# Designing a helical minibinder against an aegerolysin

A binder for this aegerolysin from Enterobacterales has to lay helices across a surface of β-strands with mixed chemistry. Nonpolar side chains stand beside small polar ones, with acidic and basic groups around them and loops at either end. The problem is to cover the nonpolar parts while leaving the polar groups a partner or access to water.

Target sequence: MSQENEVRAEAQWVDIEIFAENMNVTVKGVSLKWGKFHKPGNKGSEVKISDIEGHVIPAGTSYRICSSGRANASSGTEGEFKLYDGDIELAKYYWDCPWGSKKNKDDFKPTSNTNYKLNKTGGNYESGALGNINIICIKVR

Starting binder, 75 residues: QRITRSELIELFSEVEDEIEERPSDGKNVKLVRKLYRRIVRRFFRRLRNGDASPEQEQQAFASFLQFLLELLKDQ

Predicted complex (target, then binder):
């Protein structure tokens, strides 16, 4: 076999690192339409939505949300979550890393609240893995 | 709006210069150094190794470099 002996949708992946600065950030509204969540660096170690939902990222630290397509499935990963400072919504992030030759996309919707500076960078918007995403959340007032 | 590779390298250099010019205890300097180490150097290494980013990713990265500069200038 010239390839890794399989069409593995685990090649469709996203690794989202969220930085919380000057505030704790809570992950809410976690959903996954396609694929699985997994432990960073280990696509074989599945993580449940309930392990991510409500997770609090301590100020000055970061947290990784990793997702891929499932092995031996013809699907990639598609999902979303929101980020909160207490009861204040900071942002919504959506991704779609489809199986096959289809192009990846994402959508980052930050608050307009000027007490925060919010930024998203990274991502491959062609076919293949969506790759590494960085979301930076800073409370400035 | 279309940043060239040369302009992107200049932005990269500007961020490095601003980090070096500021006192280590300056506002946001520690934060920018952390973000630079984790995000900027990784992306720049991929770009130089021929892991070509689509032009859209290069524009988003340029925007991120400007974001870092704004943090350093926010005193």
């Amino acid at each position: 076999m010239s390839q890794e002996n399989e069409v593995r949708a685990e090649a469709q992946w996203v690794d989202i690192e969220i930085f919380a600065e000057n505030m704790n950030v809570t992950v809410k509204g976690v959903s996954l339409k396609w694929g699985k969540f997994h432990k960073p660096g280990n696509k074989g170690s599945e993580v449940k939505i309930s392990d991510i939902e409500g997770h609090v990222i301590p100020a000055g630290t970061s947290y990784r949300i990793c997702s891929s397509g499932r092995a031996n499935a013809s699907s990639g990963t598609e999902g979303e979550f929101k980020l909160y400072d207490g009861d204040i919504e900071l942002a919504k992030y959506y991704w779609d890393c489809p199986w096959g030759s289809k192009k990846n996309k994402d959508d980052f919707k930050p608050t307009s609240n000027t007490n925060y500076k919010l930024n998203k960078t990274g991502g491959n918007y062609e076919s293949g893995a969506l790759g590494n995403i960085n979301i930076i959340c800073i409370k400035v007032r | 709006q279309r940043i060239t590779r040369s302009e992107l390298i200049e932005l990269f250099s500007e961020v490095e210069d601003e980090i070096e010019e500021r006192p280590s205890d300056g506002k946001n300097v520690k934060l920018v150094r952390k973000l630079y180490r984790r995000i900027v150097r990784r992306f720049f290494r991929r770009l130089r190794n021929g892991d070509a980013s689509p032009e859209q990713e290069q524009q988003a990265f340029a925007s991120f470099l400007q974001f870092l500069l704004e943090l350093l200038k926010d005193q």

All structures and outcomes here are computed, and none has been tested by experiment.

The starting binder meets the target with helices 2 and 3. Its L35 and I39 lie against target F19 and I136, while its F64, F67 and L71 cover the strands carrying target N119, I136 and I138. Each round mutates the parent sequence, meaning the best design so far. Mutations always refer to binder residues.

## Helix 2 and the strands beneath it

Round 1 makes K34->Y, and the predicted complex holds about as well as before. The helix 2 lysine forms a salt bridge with target E21 and a hydrogen bond to the backbone of target G60. Tyrosine gives these up and rests against target F19, so aromatic packing may compensate for the polar contacts. The parent sequence keeps K34.

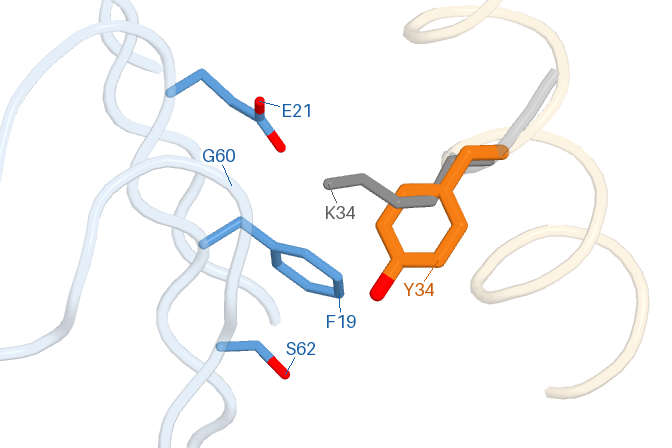
K34->Y, with the old side chain in gray, the new one in orange, and target F19, E21, G60 and S62 in blue. Only one of the repeated predictions is pictured each time, with dashes for its possible hydrogen bonds; the text follows the consensus of the predictions, so the two can differ.

Round 2, the variant K34->E, gives a predicted loss of affinity and is dropped. No reliable pose emerges, so its contacts cannot be read. Since neutral tyrosine is tolerated, the likely trouble is a negative charge near target E21, more than the missing salt bridge.

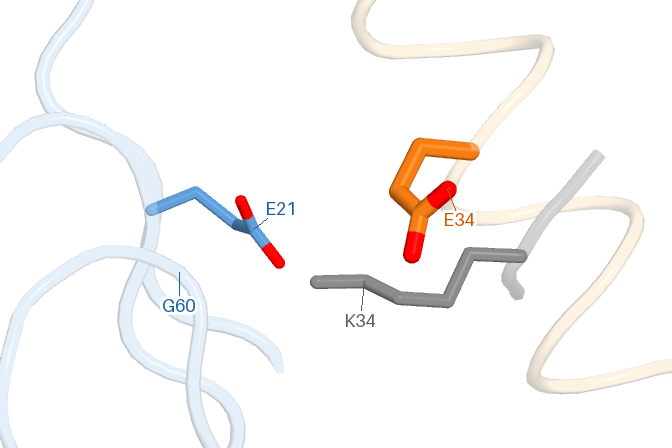
K34->E beside target E21 and G60.

In round 3, L35->V with F67->S leaves the binder no more or less sticky in the prediction. Binder V35 keeps target I136 but loses F19. On helix 3, S67 retains only target K117, where phenylalanine also covers N119, I136 and I138. The pose shifts, and new contacts, including a hydrogen bond from binder E57 to the backbone of target G122, may offset the lost packing. Neither mutation is kept.

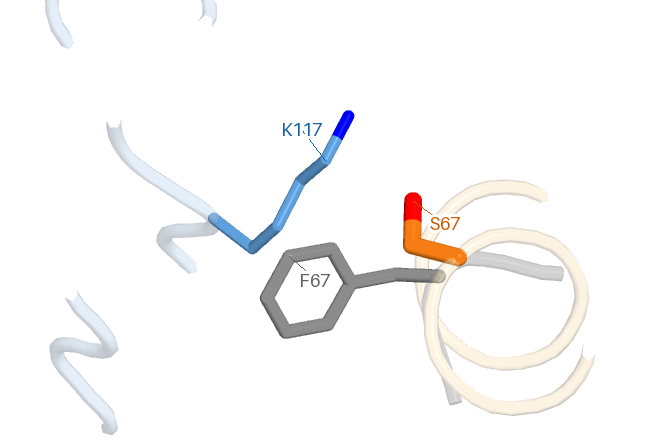
F67->S near target K117, with the old binder laid onto the new pose.

The L31->H change in round 4 is neutral for predicted binding. This helix 2 leucine packs against target E21 and I138, whereas histidine hydrogen-bonds to target N22. The binder shifts too, moving the salt bridge of its R38 from target E17 to E21. The exchange appears even, and L31 stays.

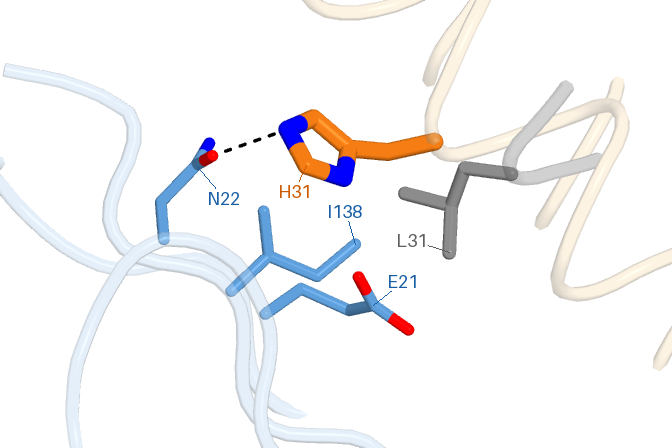
L31->H among target E21, N22 and I138.

Predicted binding after R42->I, in round 5, is stronger. The arginine on helix 2 only grazes target N132, while isoleucine packs against target F19, a natural partner for a branched hydrocarbon. The pose also moves so that binder R45 and R46 form salt bridges with target E17. Both effects plausibly contribute, and this becomes the parent sequence.

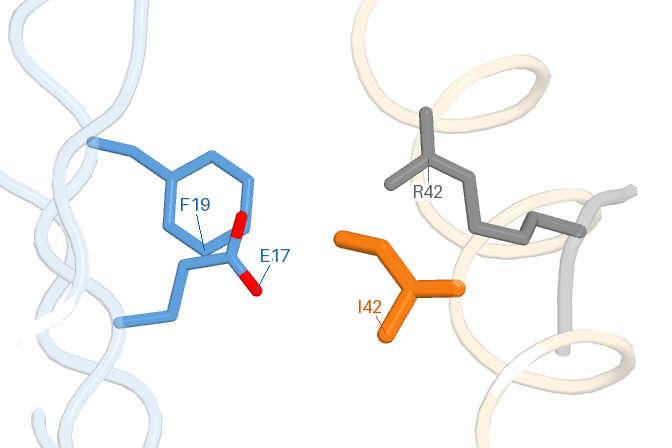
R42->I near target E17 and F19, with the old binder laid onto the new pose.

## Helix 3 and the surface around target T121

With S63->F in round 6, affinity will probably decrease. Serine and phenylalanine both touch target T121, so the contacts do not explain the loss, although the ring may be too bulky for the space. The parent sequence retains serine.

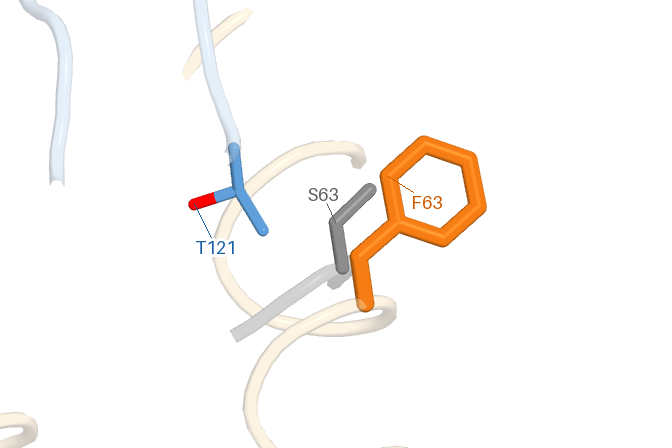
S63->F beside target T121.

Round 7 brings Q56->T, and the modelled complex strengthens. Both side chains pack against N124 in a target loop, which leaves the gain without a clear structural cause. The mutation is carried forward.

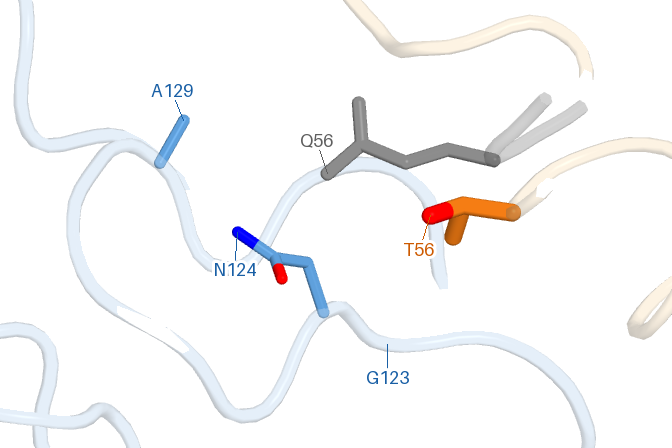
Q56->T near target G123, N124 and A129.

Round 8 combines F64->I and L71->V for a predicted affinity gain. Binder F64 lies against target F19 and I136, while I64 fits against T121, N134 and I136. Binder V71 keeps the leucine's partners, target K117 and I138. Meanwhile binder L35 and I39 settle onto target F19, and binder K34 loses its salt bridge. Smaller nonpolar side chains may let both helices seat better, but neither mutation can be credited alone. Both enter the parent sequence.

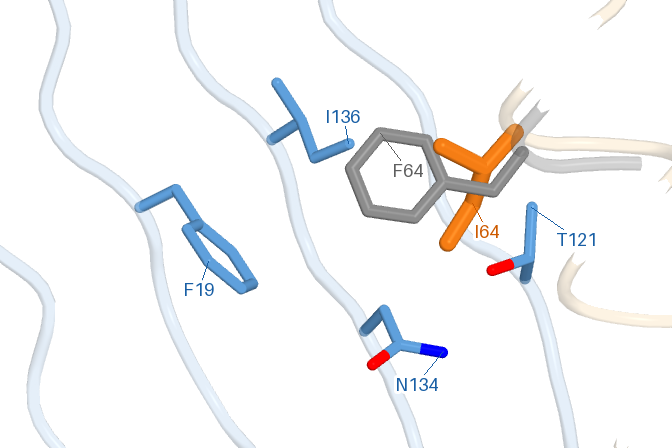
F64->I among target F19, T121, N134 and I136.

In round 9, A60->T makes the binder less sticky in the model. Either residue only brushes target T121, G122 and N134. Elsewhere, binder D51 loses target W13, and binder E57 loses its hydrogen bond to target N132. The branched side chain may nudge this end of the binder out of place, so alanine stays.

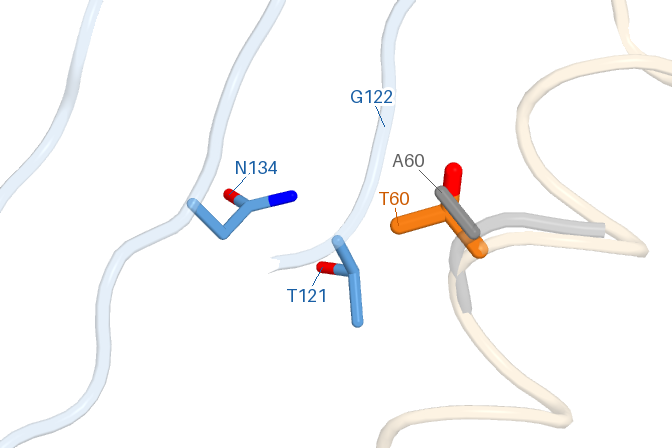
A60->T near target T121, G122 and N134.

## The rim and center of the interface

Round 10's L31->N change hurts predicted binding and is discarded. Asparagine leaves target E21 and I138 to hydrogen-bond with N22. Histidine makes the same trade without a penalty, though in an earlier parent sequence and with a shift in pose. That hydrogen bond therefore seems an unreliable replacement for leucine's packing.

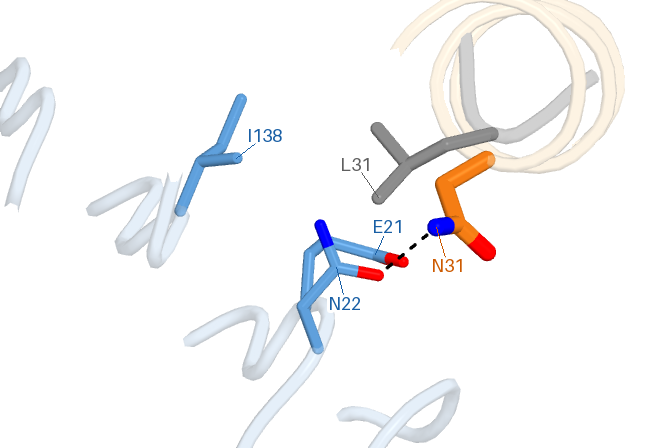
L31->N among target E21, N22 and I138.

After R38->K in round 11, computed binding is about the same. Lysine reproduces the arginine's salt bridge to target E21 and its hydrogen bond to the backbone of target G60. Either long, positive side chain apparently serves here on helix 2, and R38 remains.

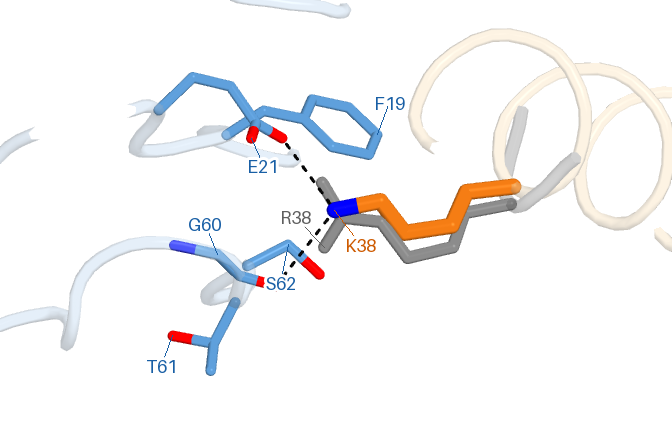
R38->K near target F19, E21 and G60.

Given I64->E and V71->E together in round 12, affinity is expected to fall sharply. The model finds no dependable pose. The original side chains cover target I136 and I138, and burying carboxylates there would probably cost hydration with little in return. The damage cannot be apportioned between the mutations, and both are dropped.

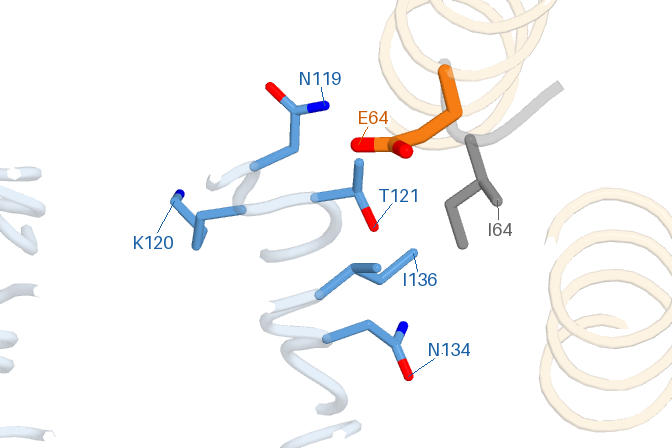
I64->E near target N119, T121, N134 and I136.

## The loops and the end of helix 2

Owing to A52->Q in round 13, the predicted complex strengthens. Alanine, in the binder loop before helix 3, scarcely reaches target N132. Glutamine packs against target W13 and G131 and hydrogen-bonds to the backbone of target L130 and N132. Its length and amide group seem well matched to this exposed backbone, and it joins the parent sequence.

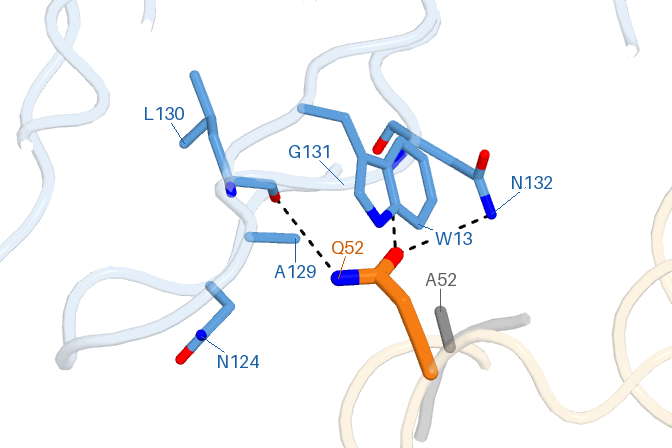
A52->Q among target W13, L130, G131 and N132.

The round 14 variant, R46->F, shows a large predicted loss of affinity. This helix 2 arginine forms a salt bridge with target E17, packs against target N132 and hydrogen-bonds to target N134. Phenylalanine cannot supply those polar interactions and lies against target T121 and G122 instead. Binder Q52 also loses target W13 and L130, suggesting that R46 helps position the neighboring loop. Binder R45 gains salt bridges, evidently too little compensation, and R46 is retained.

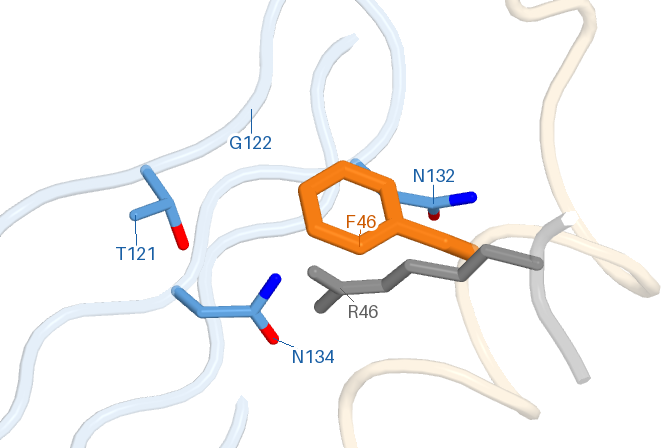
R46->F near target T121, G122, N132 and N134, with the old binder laid onto the new pose.

In round 15, N28->R leaves the binder's predicted grip essentially unchanged. Asparagine, in the loop before helix 2, hardly contacts target V140. Arginine packs against it and hydrogen-bonds to its backbone, but also brings positive charge close to target R141. These effects may cancel, and the mutation is not adopted.

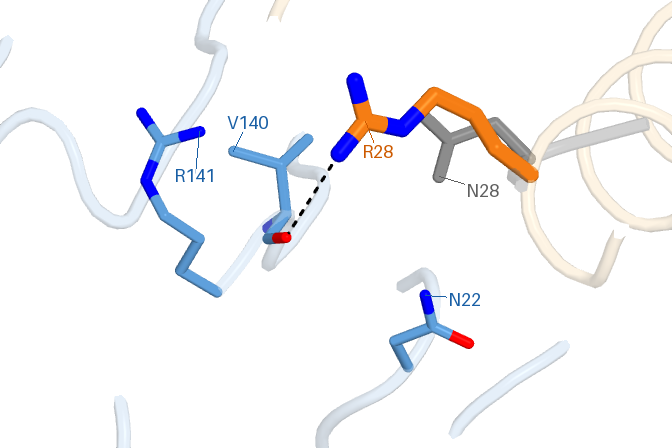
N28->R near target N22, V140 and R141.

Round 16 pairs R46->F with E70->D, a change that badly hurts predicted binding. This time F46 has no stable target contact, and binder L35 and I42 come away from target F19. At binder position 70 on helix 3, either acid only skims target K117. Since R46->F alone causes a large loss, it probably accounts for this one too. Neither mutation is kept.

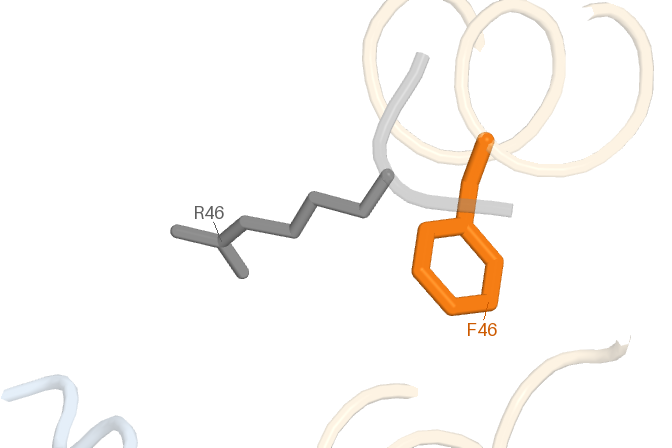
R46->F with the old binder laid onto the new pose and no target residue close enough to be drawn.

## What the target asks of a binder

The best design is the round 13 sequence, carrying R42->I, A52->Q, Q56->T, F64->I and L71->V. Its predicted binding is far stronger than that of the starting binder, and its interface is modelled with confidence.

Final binder: QRITRSELIELFSEVEDEIEERPSDGKNVKLVRKLYRRIVRIFFRRLRNGDQSPETEQQAFASILQFLLEVLKDQ

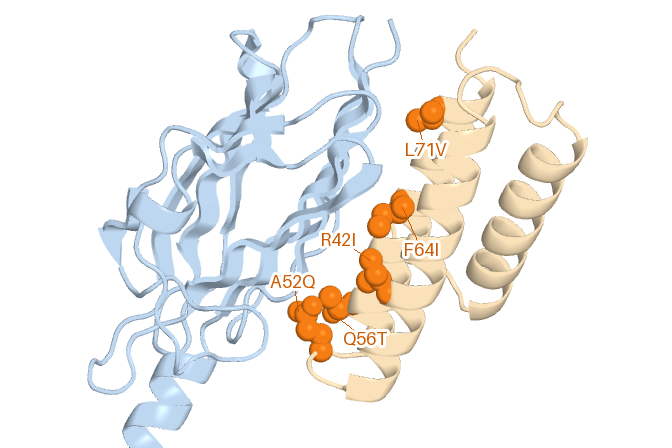
The final complex, with the target in pale blue, the binder in pale orange, and side chains that differ from the start as orange spheres.

The predictions favor a nonpolar center. Binder L35, I39 and I42 gather around target F19, while binder L31, I64, F67 and V71 cover target I136 and I138. Medium-sized aliphatic side chains suit binder positions 42, 64 and 71. Binder F67 makes broad contact, although an early variant replaces it, together with L35, at no evident cost.

Around that center, the predictions favor polar groups with specific partners: arginine at binder position 46 for target E17 and N134, and glutamine at 52 for the backbone of target L130 and N132. On the binder's helix 3, they prefer threonine at 56 and small residues at 60 and 63. Binder position 38 accepts arginine or lysine, and 34 accepts lysine or tyrosine.

The binder changes to avoid, as modelled, are an acid at 34, asparagine at 31, added bulk at 60 or 63, and above all paired acids at 64 and 71 or phenylalanine in place of R46.